# Editing a minibinder against an Enterococcus universal stress protein

The target was a universal stress protein from Enterococcus, or possibly one domain of it: MKESYKKILVAVDLSEQARRAFQEAIEVTRRNDAHLYILIVSDTNHLGAEPYAVDHIVKEAQKAASTVVEALEKTIPEDISYNTVVDDGNPKAKIVAFAEEKKIDLILMGATGTGTFSRLLLGSTTAYVVNNAPCNVMVVR

The starting design was a 63-residue minibinder: DDDDDYPERIIIAERDGDELTPEPAPDFTEDDARYLIAMAKREGLPRLLRAFEQLLEDMERRR

The predicted pose of the binder on its target:
């Protein structure tokens, strides 16, 4: 285990496990006196072929992300240093690229994203990030 | 509530160069490792594959 973390990234969607990962990230940030990056990626890879329909879908996804950001920020203690970033595209690529660009020391993610969960421990996005990230990854269930 | 170490199933993947060292929660099983190995093969995730193959081997040795 790395002795301390200074730049922590939590990747958040609307899943219950992402909320648990978010709460854990706050505690890890406090324990390490770190800076927290909160990244929300709106998955736009599966948009239809119609250009004007794509624009509407992207705008609605951005509004939904903004609502999530506002709700999360209300729960963040005042002593936490943080930034919130909203992006769109392929979550797999965006999370890894963000970690490289910001020199992230630790990524926190939920074990799975949105949807039904059973014995699955890692969703495909989380597995990809664990395999490819430039730093340690903590997966929260 | 007296559990203050691992309140949730948490998997930590420590990176040391090309190597991943998983540190799974205490309730992680050999069947969980086998599932992740199969998933890593399907998805083409070689570092994750090697990490959980090694973890499973270590768990089997401790039996």
């Amino acid at each position: 285990m790395k002795e301390s973390y200074k730049k922590i990234l939590v990747a958040v969607d609307l899943s219950e496990q992402a909320r648990r990962a978010f709460q854990e990230a706050i505690e890890v940030t406090r324990r390490n006196d770190a800076h927290l990056y909160i990244l929300i990626v709106s998955d736009t890879n599966h948009l239809g072929a119609e250009p004007y329909a794509v624009d509407h879908i992207v705008k609605e996804a951005q509004k939904a992300a903004s609502t999530v950001v506002e709700a999360l920020e209300k729960t963040i203690p005042e002593d936490i240093s943080y930034n919130t970033v909203v992006d769109d595209g392929n979550p797999k690529a965006k999370i890894v690229a963000f970690a490289e660009e910001k020199k992230i020391d630790l990524i926190l993610m939920g074990a799975t994203g949105t949807g039904t969960f059973s014995r699955l421990l890692l969703g495909s996005t989380t597995a990809y990030v664990v395999n490819n990230a430039p730093c340690n990854v903590m997966v929260v269930r | 509530d007296d559990d203050d170490d691992y309140p949730e199933r948490i998997i930590i993947a420590e990176r040391d160069g090309d190597e991943l060292t998983p540190e799974p929660a205490p309730d992680f099983t050999e069947d969980d490792a086998r599932y992740l190995i199969a998933m890593a093969k399907r998805e083409g995730l070689p570092r994750l594959l090697r990490a959980f193959e090694q973890l499973l081997e270590d768990m089997e040795r401790r039996r």

The site combined a strand, a greasy loop and a helix. The binder's first strand paired with the backbone of target Val137 and Val139, with target Arg141 at one end. Binder Phe28, Tyr35 and Leu36 covered the target loop from Leu120 to Leu122, while binder Leu20, Met39, Leu45 and Leu48 met the target helix between Ala127 and Asn131.

All structures here were computed, and every statement about binding came from a prediction, not a measurement. Each mutant was built on the working design, the best so far, and compared with it. Edited residues always belong to the binder, and residues numbered above 63 to the target.

## Ala13Val and Leu20Phe

Ala13 paired with the backbone of target Val137, and Leu20 rested on Val130. With both enlarged, the mutant was predicted to bind more weakly and was dropped. It had no reliable pose, so crowding near Val130 was only a possible explanation.

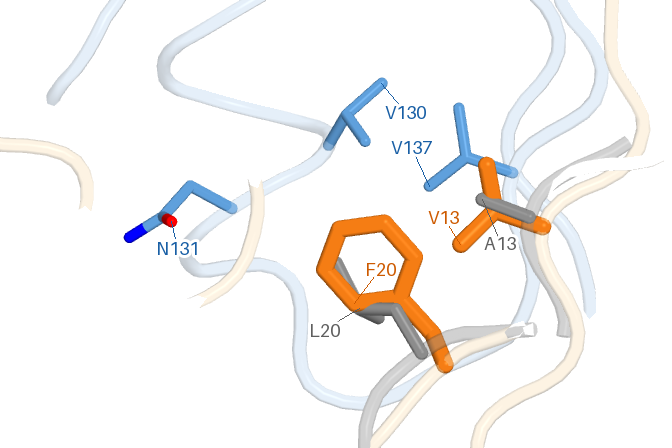
Ala13Val and Leu20Phe near target Val130, Asn131 and Val137, with old side chains gray, new ones orange and target residues blue. Dashes in these pictures mark polar contacts in a single prediction; some don't hold up in repeat predictions, and the text doesn't count them.

## Asp32Tyr

Asp32, in the binder's first helix, formed a salt bridge with target Arg119 and touched Leu121. Tyrosine was expected to hurt, and the starting design stayed. The mutant's placement was uncertain, but losing the charge or adding a bulky ring could have disturbed the fit against the loop.

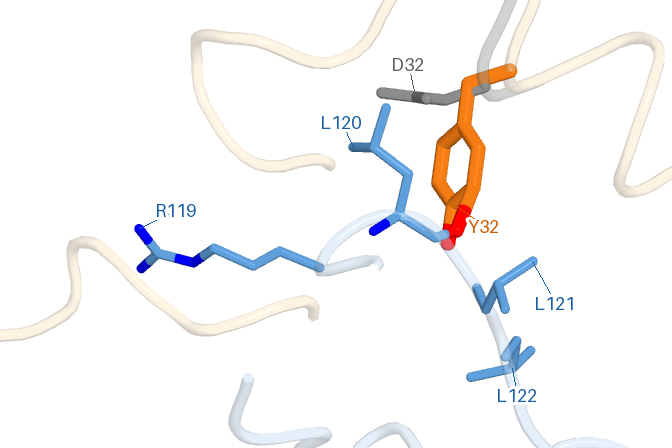
Asp32Tyr beside target Arg119 through Leu122.

## Arg9Glu and Pro46Gln

Arg9 made a backbone hydrogen bond with target Arg141 and lay against it despite their like charges. Pro46, in the second helix, grazed Asn131. The pair came out far behind in the prediction and was discarded. Charge reversal might have seemed suited to Arg141, but without a dependable pose neither edit could be blamed.

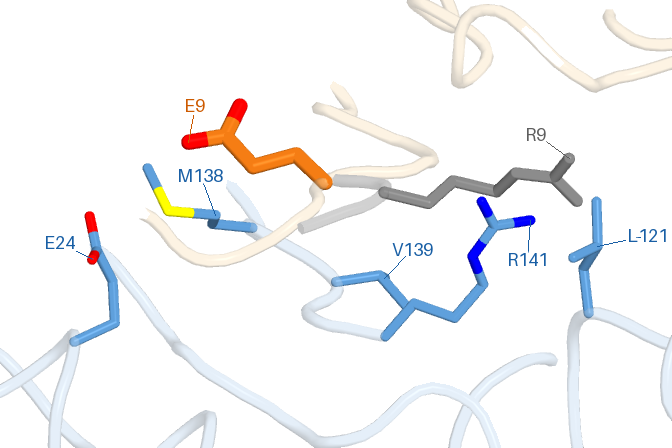
Arg9Glu with target Glu24, Met138, Val139 and Arg141.

## Met39Tyr and Leu45Thr

Met39, in the first helix, touched target Ala127, and the loop residue Leu45 covered Ala127, Tyr128 and Asn131. The modelled interaction got much weaker, and neither edit was kept. No clear binding arrangement emerged. A rigid ring and a shorter, polar side chain may have fitted the target helix poorly.

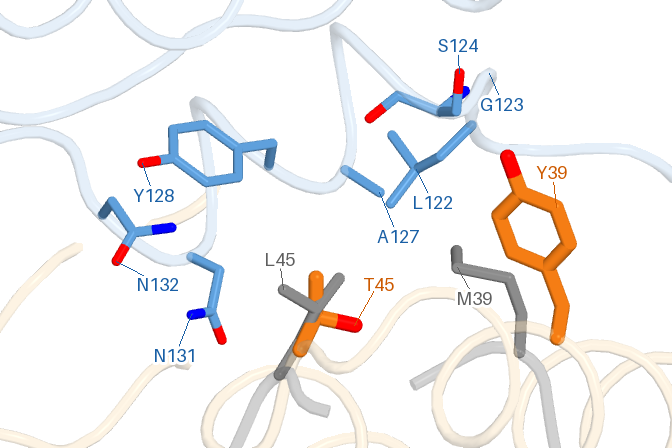
Met39Tyr and Leu45Thr near target Ala127, Tyr128 and Asn131.

## Glu8Asp and Leu48Pro

Glu8 only brushed target Arg141, whereas Leu48 sat against Ala127, Val130 and Asn131 and bonded to Asn131 through its backbone. The edits were predicted to impair binding severely and were dropped. The complex could not be placed reliably. Proline was the likelier culprit, since it lacks a backbone NH and can distort a helix.

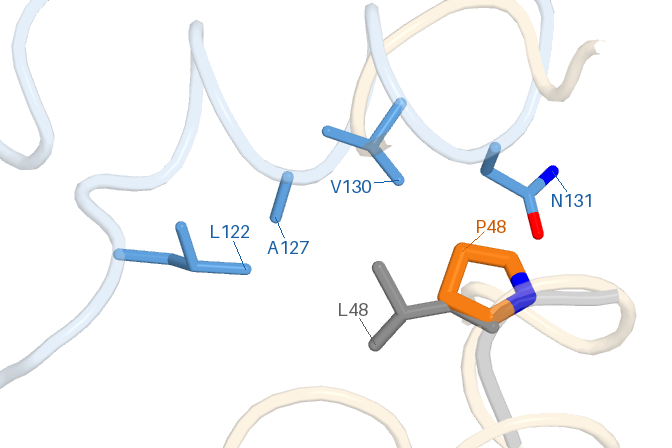
Leu48Pro laid onto the earlier design's pose, near target Ala127, Val130 and Asn131.

## Arg9Tyr

Arg9, in the loop before the first strand, still held its positive charge beside target Arg141. With tyrosine there, the mutant was predicted to bind more tightly and became the working design.

Tyr9 made a backbone hydrogen bond to Arg141, and binder Glu8 gained one too, although some contacts were lost, including that of binder Phe28 with Leu121. Relief of repulsion and better backbone pairing probably contributed. Glutamate had also removed the positive charge, so either the kind of replacement mattered or Pro46Gln had masked a benefit.

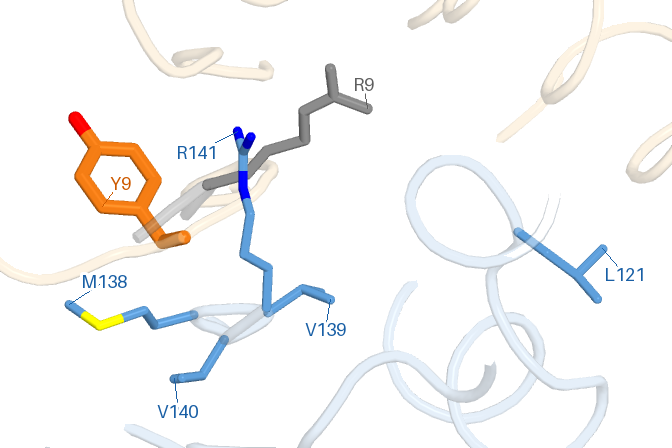
Arg9Tyr with target Leu121 and Met138 through Arg141.

## Ala13Ile and Glu14Ala

Along the first strand, Ala13 paired with target Val137 and Glu14 leaned on Asn136. Predicted binding stayed about the same, so the edits were not adopted. Ile13 reached Val130, but binder Leu20 lost its contact there and Ala14 scarcely met Asn136. Gains and losses may have cancelled.

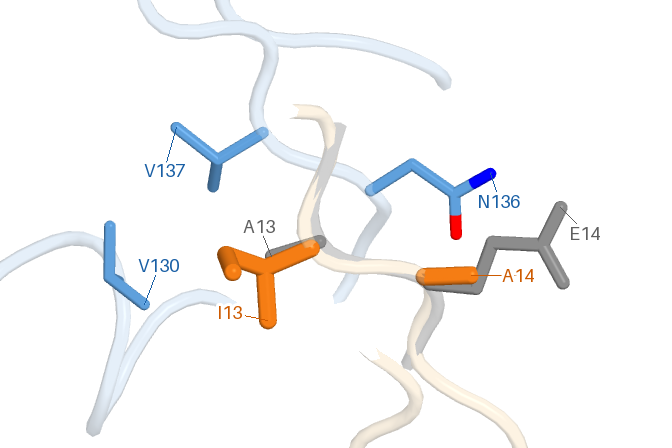
Ala13Ile and Glu14Ala with target Val130, Asn136 and Val137.

## Ala25Asp and Glu43Ile

Both positions lay at the rim: Ala25, in a loop, just reached target Arg141, and Glu43, in the first helix, skimmed Ser124. This mutant was predicted to bind far more weakly and was set aside. It gave no trustworthy pose, and such faint original contacts did not explain the loss.

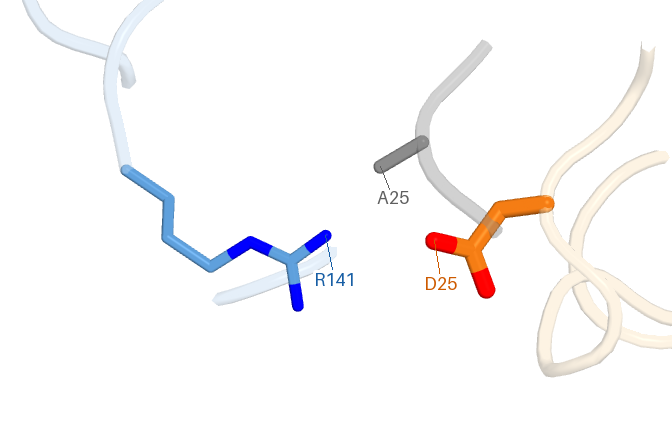
Ala25Asp laid onto the earlier design's pose, beside target Arg141.

## Ala13Glu and Leu48Gln

Ala13 paired with target Val137, while Leu48 covered Ala127, Val130 and Asn131. These polar replacements were expected to hurt badly, and the working design stood. The new contacts could not be established. Burying a charge and an amide near hydrophobic Val130 would plausibly cost hydrogen bonds to water without replacing them.

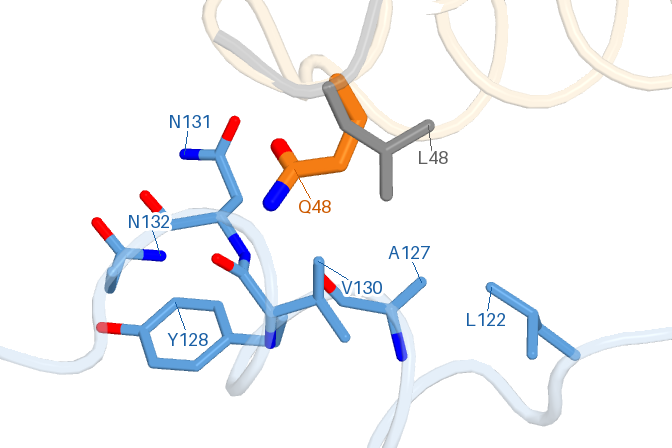
Leu48Gln overlaid on the earlier design's pose, with target Ala127, Val130 and Asn131.

## Leu20Arg and Glu43Ile

Leu20, on the second strand, contacted target Val130, and Glu43 hardly reached Ser124. The prediction put this pair far behind, with no settled pose, and it was discarded. Arginine probably suited Val130 poorly, but Glu43Ile had now appeared in two large losses and was also suspect.

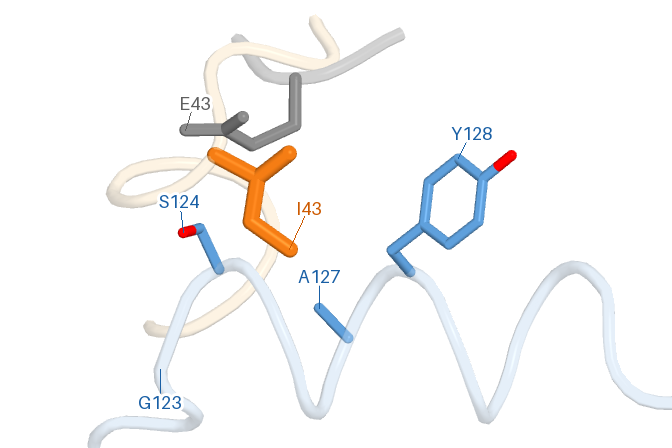
Glu43Ile overlaid on the earlier design's pose, near target Ser124, Ala127 and Tyr128.

## Arg15His

Arg15, on the first strand, hydrogen-bonded to the backbones of target Asn131 and Ala133, touched Cys135, and bonded to Asn136 through its own backbone. The modelled interaction was essentially unchanged, and arginine stayed. Histidine bonded to the backbones of Val130 and Ala133 and kept the other contacts, suggesting that another hydrogen-bond donor could fill this role.

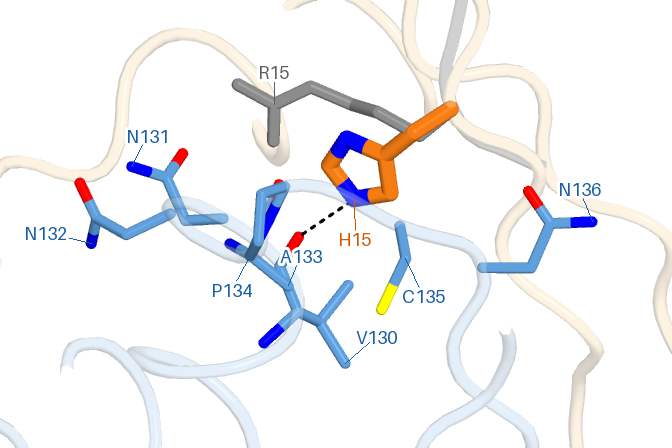
Arg15His with target Val130 through Asn136.

## Ile11Leu and Ala13Ile

Ile11 and Ala13 paired with the backbones of target Val139 and Val137, respectively. Together, the edits were predicted to improve binding, and both were carried forward.

The pairing survived, while Leu11 now pressed against Val139 and Ile13 against Val130. Adding hydrophobic contact to an intact strand pairing was the likely benefit. Ala13Ile had made no clear difference alongside Glu14Ala, but neither of the present edits was tested alone.

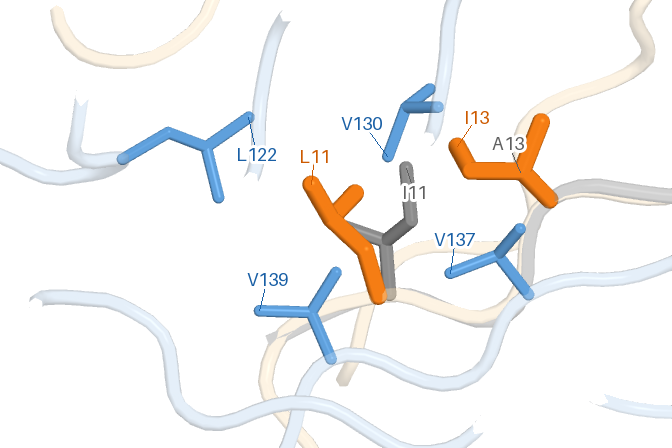
Ile11Leu and Ala13Ile among target Leu122, Val130, Val137 and Val139.

## Ile10Glu and Ile13Val

In the working design, Ile10 touched target Leu121 and Arg141 and paired with Val139, while Ile13 rested on Val130 and paired with Val137. The mutant came out ahead in the prediction and took over as the working design.

Glu10 kept the pairing and added a salt bridge to Arg141, a plausible source of the gain, though the edits were not separated. Val13 retained isoleucine's contacts. Its acceptance here cast suspicion on Leu20Phe in the first mutant, although the surrounding sequence had since changed.

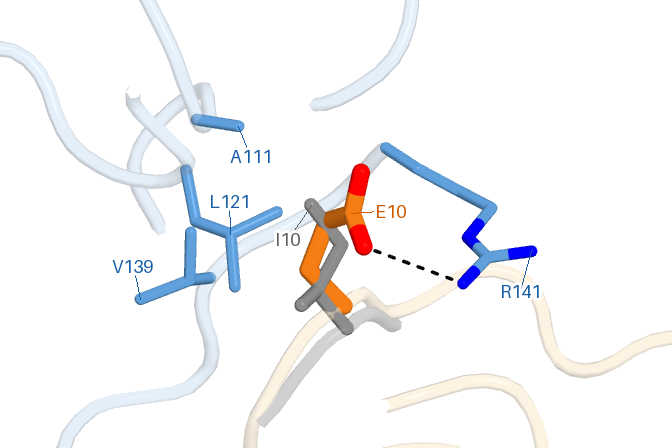
Ile10Glu with target Ala111, Leu121, Val139 and Arg141.

## Glu10Asp and Arg15Met

Glu10 formed the salt bridge to target Arg141, and Arg15 bonded to the backbones of Asn131 and Ala133. The modelled interaction got weaker, so both edits were rejected. Asp10 kept the bridge, but Met15, while still touching Pro134 and Cys135, could not donate side-chain hydrogen bonds. Binder Glu8 also lost its backbone bond to Arg141, and either loss could have mattered.

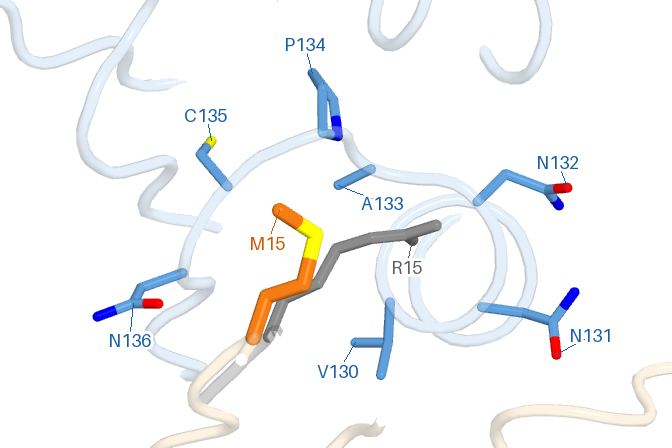
Arg15Met near target Asn131, Ala133, Pro134 and Cys135.

## Asp5Asn and Tyr35Arg

Asp5 had no lasting contact with the target, while Tyr35, in the first helix, lay against Arg119 and Leu120. The mutant came out about level in the prediction and was not kept. Asn5 remained unengaged and Arg35 merely brushed Arg119, suggesting that the tyrosine's packing contributed little.

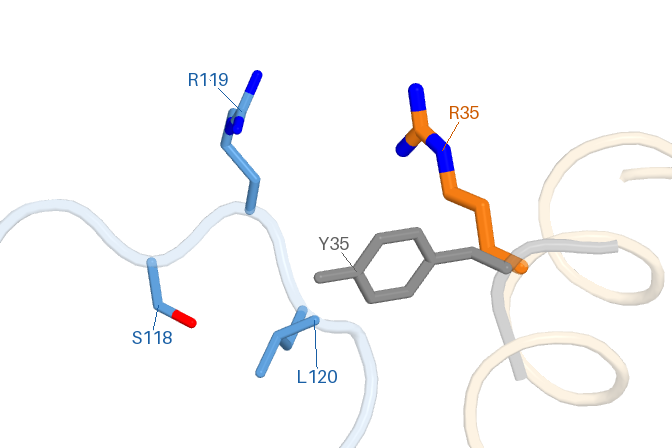
Tyr35Arg beside target Ser118, Arg119 and Leu120.

## Glu8Asn and Leu36Asn

Glu8 paired with target Arg141 but sat near the like charge of target Glu24. Leu36, in the first helix, nestled against Leu121 and Leu122. The edits were expected neither to help nor to hurt, and the working design stayed.

Asn8 hydrogen-bonded to target Glu24, while Asn36 bonded to the backbones of Leu120 and Leu122 and still touched Leu121. These polar contacts may have offset the reduced hydrophobic packing.

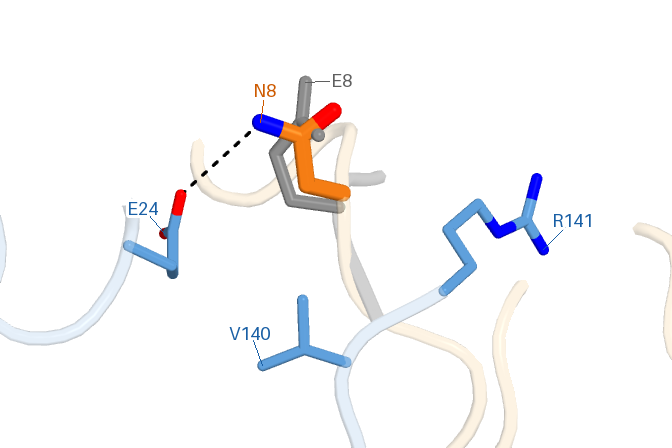
Glu8Asn with target Glu24, Val140 and Arg141.

## Phe28Met and Leu36Asn

Phe28, in a binder loop, shared target Leu121 with Leu36, which also touched Leu122. This combination was predicted to impair binding and was dropped. Asn36 again bonded to the target loop's backbone, but neither new residue covered Leu121, and Met28 only grazed Arg119. Comparison with the previous mutant suggested that covering Leu121 mattered, although Glu8Asn might have hidden a cost of Leu36Asn there.

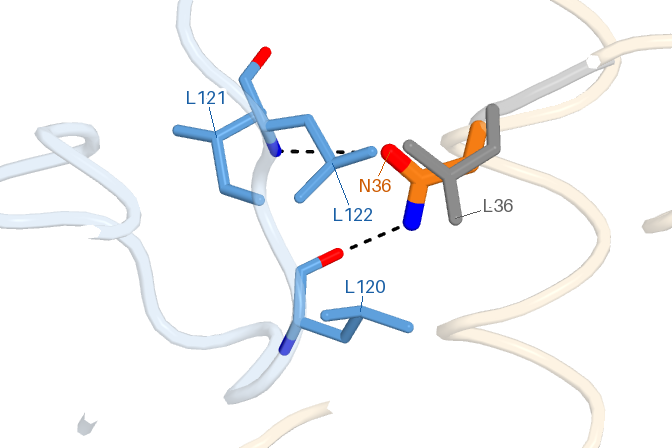
Leu36Asn with target Leu120, Leu121 and Leu122.

## Glu14Thr

Glu14, on the first strand, rested against target Asn136. Threonine left predicted binding much as it was and was not adopted. It kept that contact, while binder Arg15 lost its touch on Cys135. The negative charge at position 14 appeared dispensable.

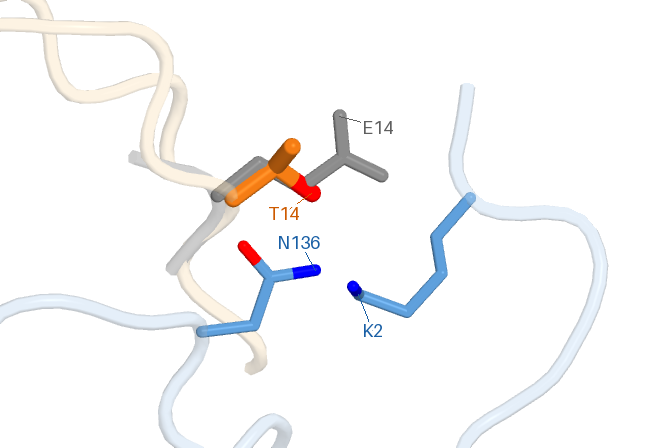
Glu14Thr with target Lys2 and Asn136.

## The final design

The best design carried Arg9Tyr, Ile10Glu, Ile11Leu and Ala13Val, the last reached by way of isoleucine. It was predicted to bind far more tightly than the start, and its interface was modelled with confidence.

Its sequence was: DDDDDYPEYELIVERDGDELTPEPAPDFTEDDARYLIAMAKREGLPRLLRAFEQLLEDMERRR

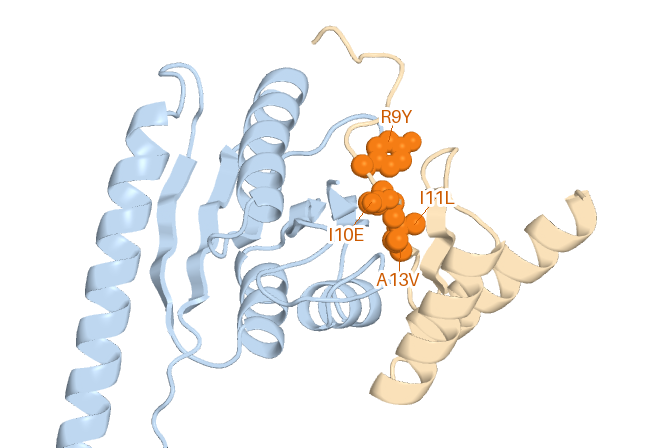
The whole final complex, with the target pale blue, the binder pale orange and side chains that differ from the start as orange spheres.

## What this target wants from a binder

The predictions favored backbone pairing along target Val137 to Arg141, supported by side chains matched to their neighbours. Near Arg141, that meant neutral tyrosine at binder position 9 and an acid at 10, with binder Asp27 also forming a salt bridge. Leucine at 11 and valine or isoleucine at 13 suited the hydrophobic surface of Leu122, Val130 and Val139. Position 15 appeared to need a donor for the target's backbone, such as arginine or histidine.

Beyond the strand, the predictions favored keeping hydrophobic binder Leu20, Met39, Leu45 and Leu48 against the target helix, and binder Phe28, Asp32 and Leu36 around Leu121. Positions 5, 8, 14 and 35 seemed more tolerant.

They argued against tyrosine at 32, uncovering Leu121, proline at 48, polar or charged side chains facing Val130, and isoleucine at 43. Except for Asp32Tyr, these warnings rested on paired edits, so the blame on any single residue remained an inference.